A serine at the start of a short helix is the landmark of this site on an acyl carrier protein from Pseudomonas. A pair of leucines follows it along the helix, and nearby lies a hydrophobic patch bordered by charged side chains. The binder was a 76-residue minibinder that faced this surface with its second and third helices.

Target sequence: MDRFAIEKKVIRYVCELAGVEQIAKTDELFSSGRLTSLKALSLIQWMESTFSIAVEGRDISPDNLRSVEAVSRFIELKTSR

Starting binder sequence: SEEELRRLREEIRRVYEELRREFKRVRGKMSEMERGLVGLAYAAFGGHGESDSRERLEMLYNIAVEARDAVRRAMQ

Structure prediction before any mutation:
Amino acid sequence: MDRFAIEKKVIRYVCELAGVEQIAKTDELFSSGRLTSLKALSLIQWMESTFSIAVEGRDISPDNLRSVEAVSRFIELKTSR
Amino acid sequence: SEEELRRLREEIRRVYEELRREFKRVRGKMSEMERGLVGLAYAAFGGHGESDSRERLEMLYNIAVEARDAVRRAMQ
């Protein structure tokens, strides 16, 4: 699945979680207060089921989760291996 | 600074130990979602160390505090 297809799915789900109609792919998801840690759990579970990947404890970091762009890059990397 | 990072790591450890101890008392009273948040905290802390960035440590701290707060609400 290419990066743009991944980003489209991530944007839709993140908007649903945050209760917004749209979000820029570089917007901060957690430091901005848009998502709580409980919603981080939901996002992680959705990523695992939707893309058939495993998210491990060391993957839980802003580098992988801070924005739609970061999440999409992480998913792409995990699915291409 | 290095001193601030050391204090943050110590605070994370303290909150994690409080979470573990207090969760045992109320696990059966918590919802599945709330227990999942505690599980997220456990997974995130299982591999943290001195090489972690400040930004990662801050994320771990917030997860731990939210999990502990959920536990403390269940203790009421």

All structures and all gains or losses in binding were computed, and none was checked by experiment.

In the starting model, the binder's second helix laid M33, L37, L40 and A44 across the target's S37 (the landmark serine), L38, L41 and I60. On the binder's third helix, M59 covered the patch around target F30, R56 hydrogen-bonded to the target's backbone, E55 paired with target R66, and E66 hydrogen-bonded to target S37. Each trial made changes to the template, meaning the best binder so far, and was compared with it.

The first trial, R56M+M59F+I63V, was predicted to bind far worse. Methionine at 56 stayed against target S61 and P62 but could not make arginine's hydrogen bonds to the backbone of target G57 and I60. The new F59 lacked methionine's contacts with target S61 and L65, while V63 settled against target S37. Binder H48 gained backbone hydrogen bonds to target R58 and I60, evidently too little to compensate. The blame cannot be assigned to any one change.

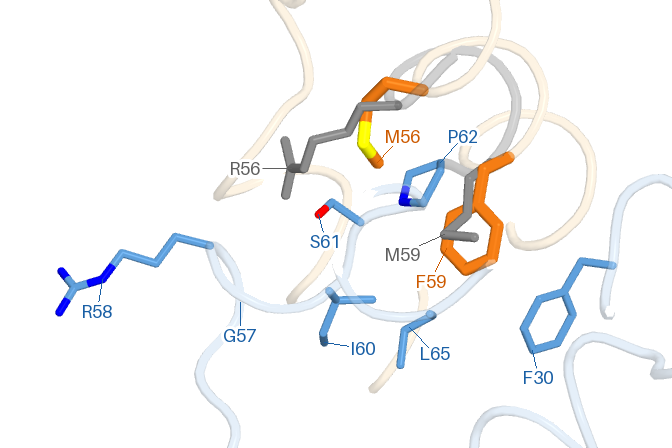
M59F and R56M beside target F30, G57, I60 and P62, with old side chains in gray, new ones in orange and target residues in blue. Dashes in these pictures mark polar contacts in a single prediction; the text goes by what most predictions agree on, which may be fewer bonds.

With E66T, computed binding went down sharply. The binder's glutamate had hydrogen-bonded to both the side chain and the backbone of target S37, whereas threonine only rested against it. Binder L37 also lost hold of target S37 and L38. A carboxylate suits the exposed backbone NH groups at the start of a helix, and threonine probably lacked both the reach and the charge to replace it.

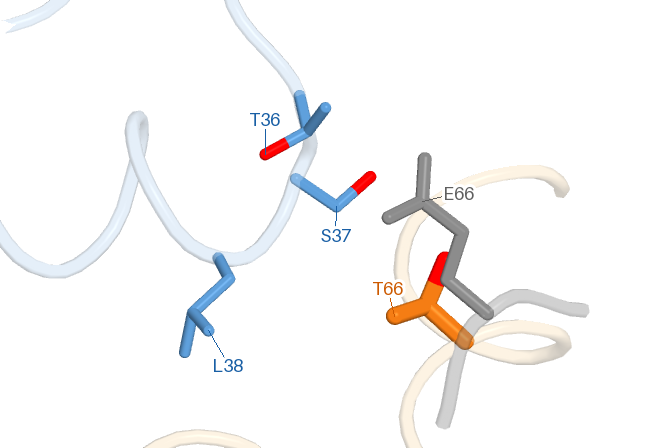
E66T with target T36, S37 and L38.

F23Y+R56K+M59F was predicted to bind better, and it became the template. Lysine at 56 gave up arginine's backbone hydrogen bonds for a salt bridge with target D63. This time F59 kept all of methionine's partners, target F30, I60, S61, P62 and L65, a largely hydrophobic surface that plausibly suits an aromatic ring. Position 23 had no lasting contact with the target before or after. The salt bridge and the ring are both reasonable explanations, but neither was tested alone.

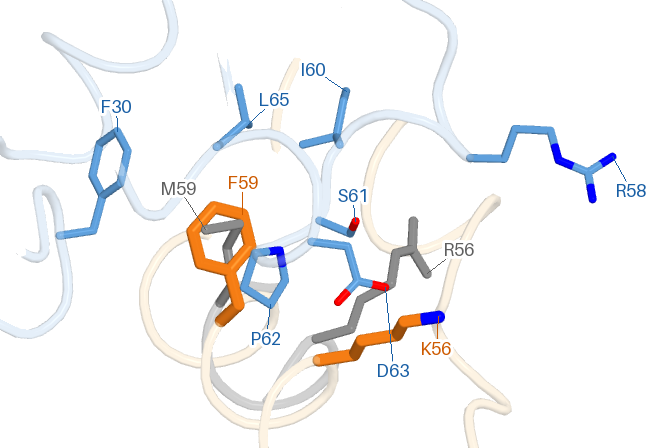
M59F and R56K among target F30, I60, P62, D63 and L65.

Under M33P+L37A+I63W, the modelled interface deteriorated badly. The tryptophan reached beyond target S37 to A40, I60 and L65, and binder L40 picked up target I44. However, P33 and A37 only grazed the helix where their predecessors had held target L38. New contacts in one place apparently did not repay losses in another, though the bulky ring may have carried its own cost.

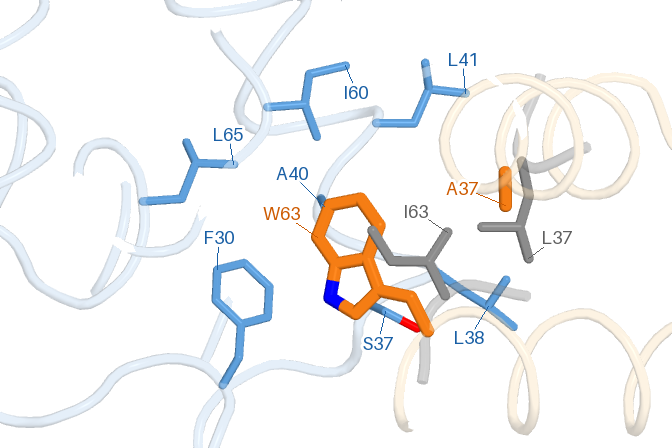
I63W and L37A near target S37, L38, A40, I60 and L65.

L40T+A44V+I63Y was predicted to diminish binding greatly. In the template, L40 lay against target L41 and I60, A44 against target I60, and I63 against target S37. The variant could not be placed reliably on the target, so there were no new contacts to interpret.

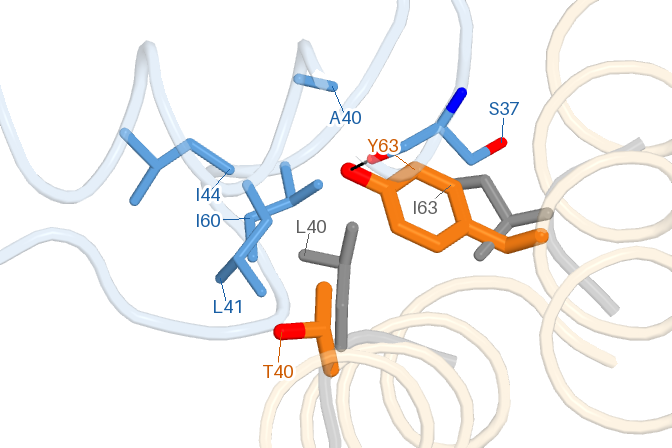
I63Y and L40T with target S37, L41, I44 and I60.

Next came L40I+F59M+E66G, and computed binding fell steeply. Methionine at 59 touched the same target residues as phenylalanine had, but glycine at 66 lost the hydrogen bonds to target S37. The binder shifted: I40 left target I60 for I44 and Q45 while keeping L41, and binder M33 and L37 came away from target L38. The resemblance to E66T suggests that the missing glutamate contributed.

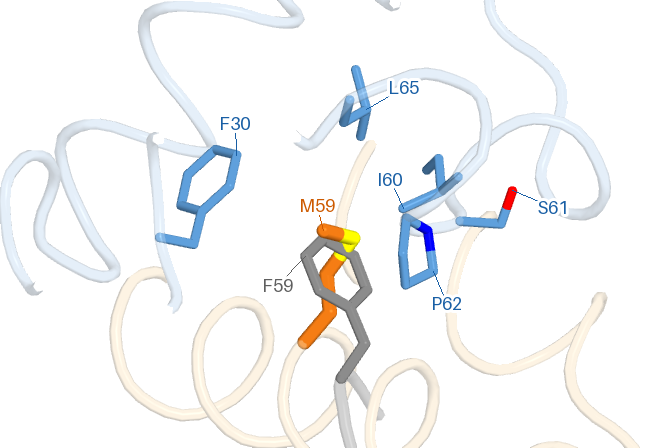
F59M against target F30, I60, S61, P62 and L65.

L37A by itself was predicted to bind much worse. Leucine had nestled against target S37 and L38, while alanine only brushed target L38 and L41. A methyl group is probably too short to cover this part of the helix, a loss that could also explain much of the result for M33P+L37A+I63W.

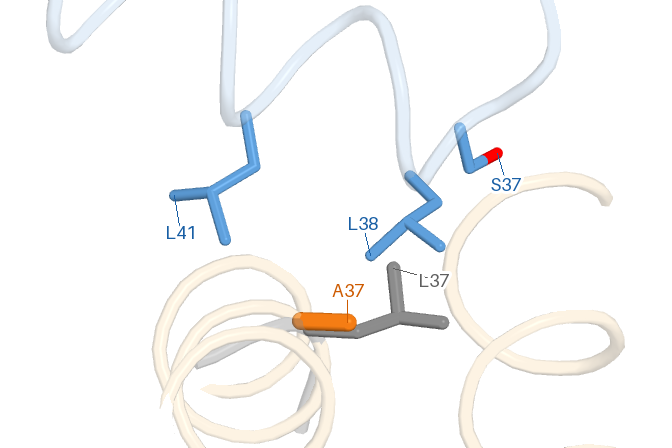
L37A beside target S37, L38 and L41.

With A43H, the modelled interface deteriorated. Alanine had hardly reached target G57 and I60. Histidine pressed against both, along with target E56, and hydrogen-bonded to the backbone of target V55 and G57. Meanwhile, binder L40 lost its contact with target I60. The new polar contacts may have been worth less than the hydrophobic packing that disappeared.

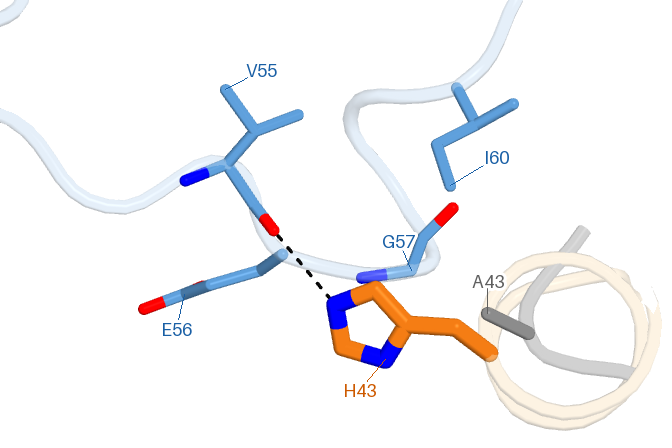
A43H with target V55, E56, G57 and I60.

F59H+I63L+E66A sent computed binding far down. No trustworthy arrangement of the complex emerged, leaving only the old contacts as a guide. The changes put a more polar ring where F59 had covered the hydrophobic patch and removed the carboxylate that held target S37. Either could have been costly.

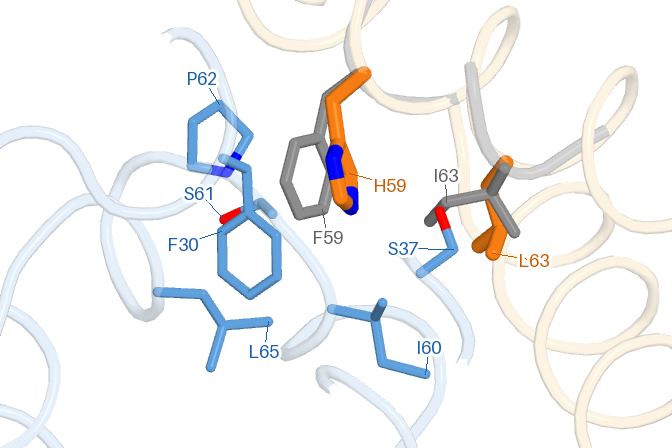
F59H and I63L laid onto the template's pose, near target F30, S37, I60 and L65.

M33R+A43M+I63F was predicted to bind far worse. Arginine kept methionine's contact with target L38 and added a hydrogen bond to target S42. M43 spread over target E56, G57 and I60, F63 extended from target S37 to A40 and I60, and binder L40 gained target I44. These contacts do not explain the loss, and they show that a busier interface need not be a better one.

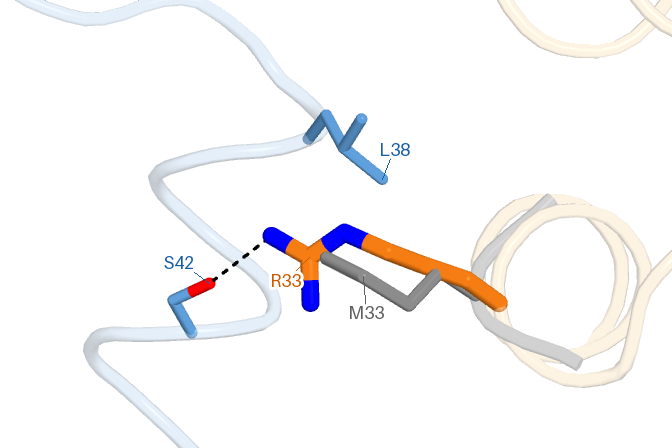
M33R next to target L38 and S42.

The single change L40S was predicted to diminish binding severely. Leucine had bridged target L41 and I60, both of which the small, polar serine scarcely reached. The effects spread, too: binder L37 lost target S37, and binder E66 lost its hydrogen bond to that serine's side chain while gaining one to the backbone of target L38. L40 may therefore help seat its neighbours as well as bury hydrophobic surface.

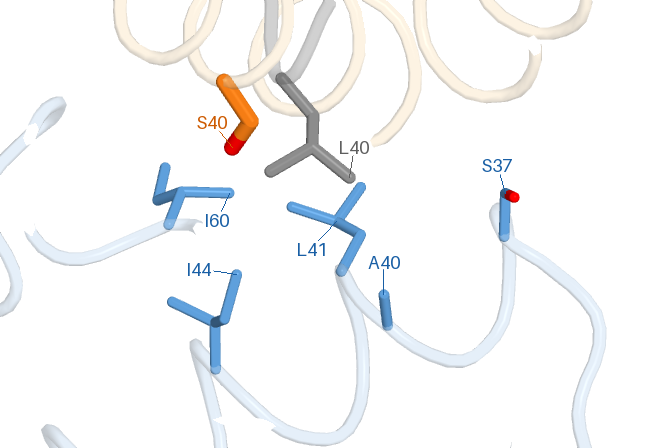
L40S facing target S37, L41, I44 and I60.

L40V, at the same position, also brought computed binding down a long way. Valine kept contact with target L41 but lost target I60. Since valine is hydrophobic but a carbon shorter than leucine, the position seems to need reach as well as a nonpolar side chain.

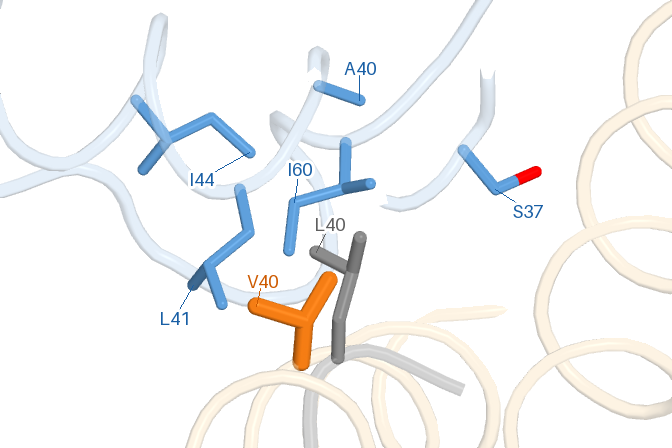
L40V facing target S37, L41, I44 and I60.

G47A was predicted to boost binding and was carried into the template. Glycine had only skimmed target G57 and R58, and the added methyl group fitted against both. Binder M33 also gained contact with target L41. Alanine probably filled a small gap, and its stronger preference for helices may have steadied the binder's second helix.

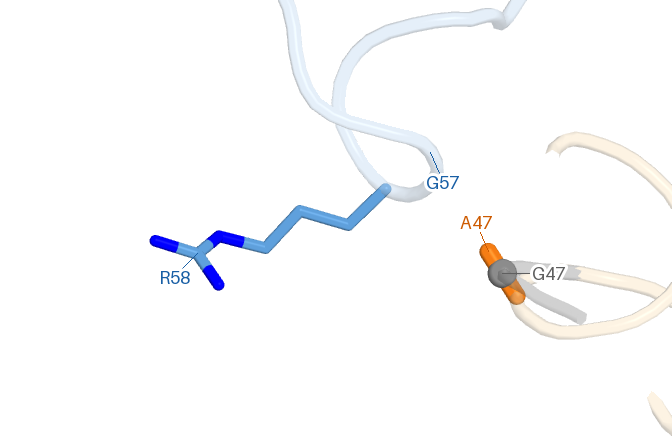
G47A beside target G57 and R58.

With A64L, computed binding went up, and this change joined the template too. Neither alanine nor leucine at this position on the third helix made steady contact with the target, so the contacts offer no explanation. Better packing within the binder is one possibility.

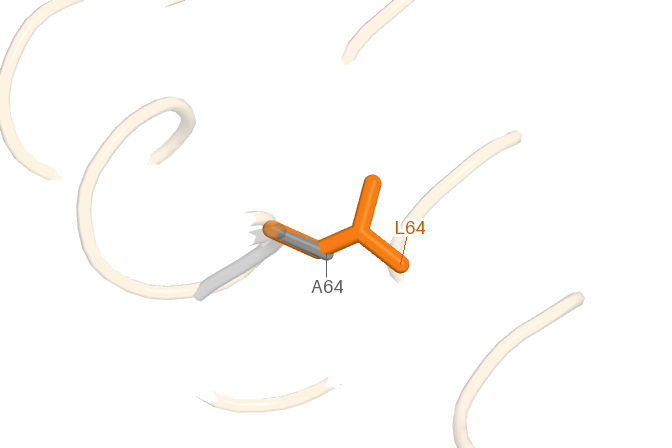
A64L on the binder, with no target residue close enough to be drawn.

M33D+A47K+K56R left predicted binding about the same, and the template was kept. Aspartate at 33 largely withdrew from target L38 and L41. K47 still leaned on target G57 and R58, and R56 preserved both the contact with target P62 and the salt bridge to target D63. Binder E55 no longer sat close to the like charge of target D63, so reduced repulsion may have offset the lost packing.

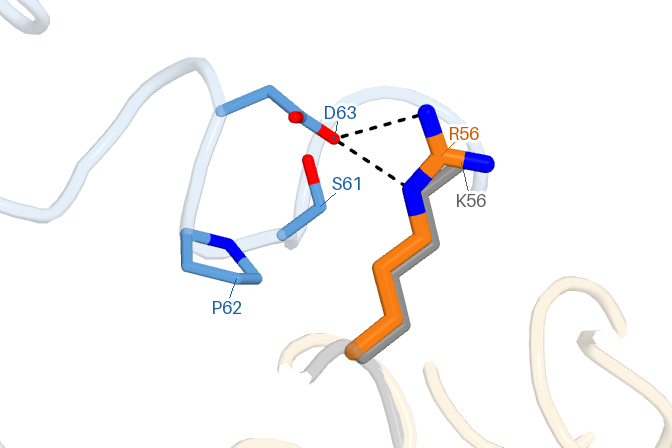
K56R with target S61, P62 and D63.

When I63Y was tried alone, the modelled interface deteriorated greatly. In this template, isoleucine made only glancing contact with target S37 and I60. Tyrosine sat more firmly on target I60, but contacts slipped along the binder's second helix: L37 lost target L38, L40 traded target L41 for I44, and A47 lost target G57. The large ring probably acted as a wedge.

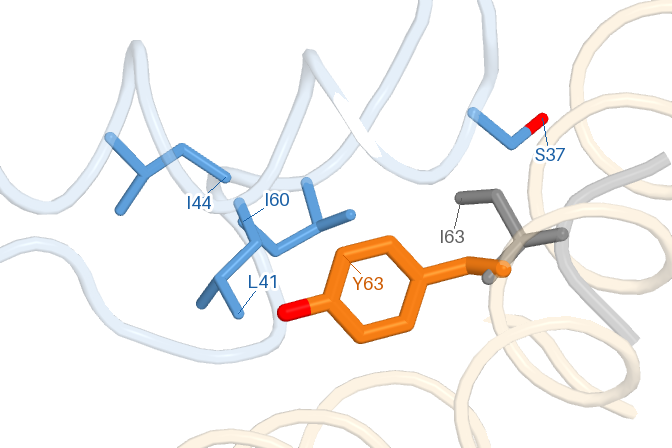
I63Y among target S37, L41, I44 and I60.

A43M made no appreciable difference to computed binding and was not kept. Methionine lay across target E56, G57 and I60, where alanine had made little contact. As with histidine earlier, touching more of this edge of the site brought no predicted benefit.

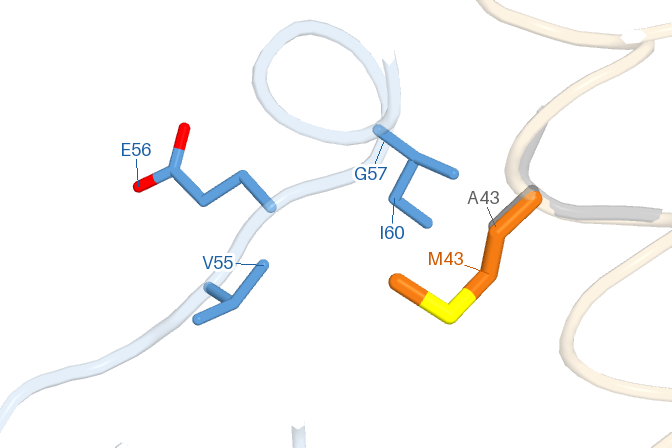
A43M with target V55, E56, G57 and I60.

L37V was predicted to bind much worse. Valine still met target L38 but no longer reached target S37. Together with L37A, this suggests that the position needs leucine's length to cover both residues.

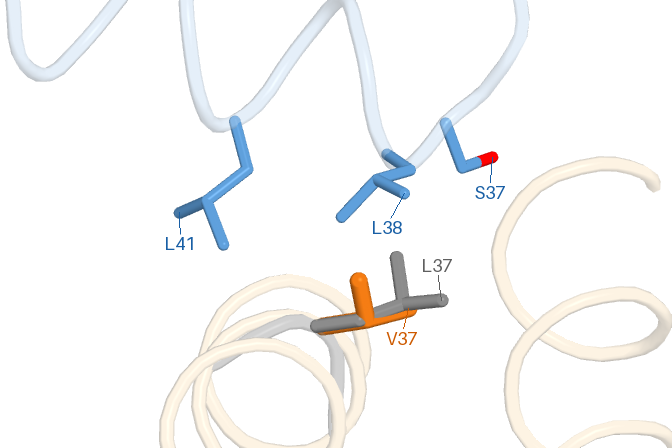
L37V beside target S37, L38 and L41.

With A43D, computed binding held roughly level, and the template stayed as it was. Aspartate, like alanine, only grazed target G57 and I60. Its charge was presumably tolerated because the side chain could remain exposed to water.

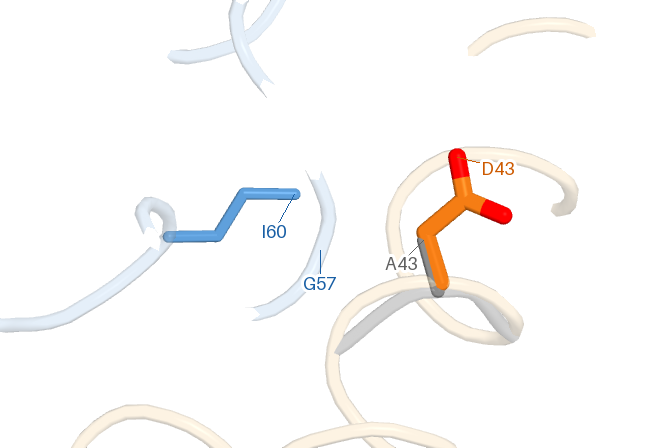
A43D near target G57 and I60.

The best design overall was the template reached with A64L. It carried F23Y+G47A+R56K+M59F+A64L, had a confidently modelled interface, and was predicted to bind far better than the starting binder.

Final binder sequence: SEEELRRLREEIRRVYEELRREYKRVRGKMSEMERGLVGLAYAAFGAHGESDSREKLEFLYNILVEARDAVRRAMQ

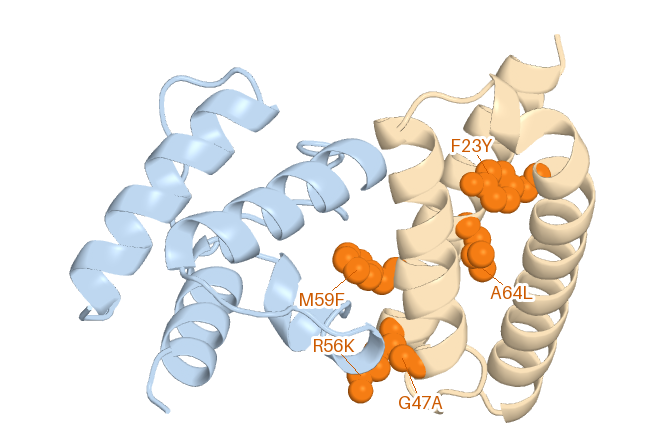
The whole final complex, with the target in pale blue, the binder in pale orange and the side chains that differ from the start as orange spheres.

Against this target, the predictions favor a binder that holds the landmark serine and covers the hydrophobic surface beside it. The clearest preferences are a glutamate at binder position 66, hydrogen-bonded to target S37, and leucines at 37 and 40, long enough to span target S37 and L38 and target L41 and I60, respectively. Alanine at 47 suits the close approach to target G57 and R58, and leucine at 64 helps without steady contact.

Phenylalanine at 59, over the patch around target F30, and lysine at 56, paired with target D63, belong to the favored design, although their benefit appeared only together and alongside F23Y. The rest of the final modelled interface comes from binder M33 on target L38 and L41, binder A44 on target I60, binder H48 hydrogen-bonded to the backbone of target G57, R58 and I60, and binder E55 paired with target R66.

The predictions argue against shortening either interface leucine, replacing E66, or putting a large aromatic ring at binder position 63, though only tyrosine was tested there alone. They offer no reward for the larger side chains tried at 43, and they generally favor keeping the existing packing intact over adding contacts that disturb it.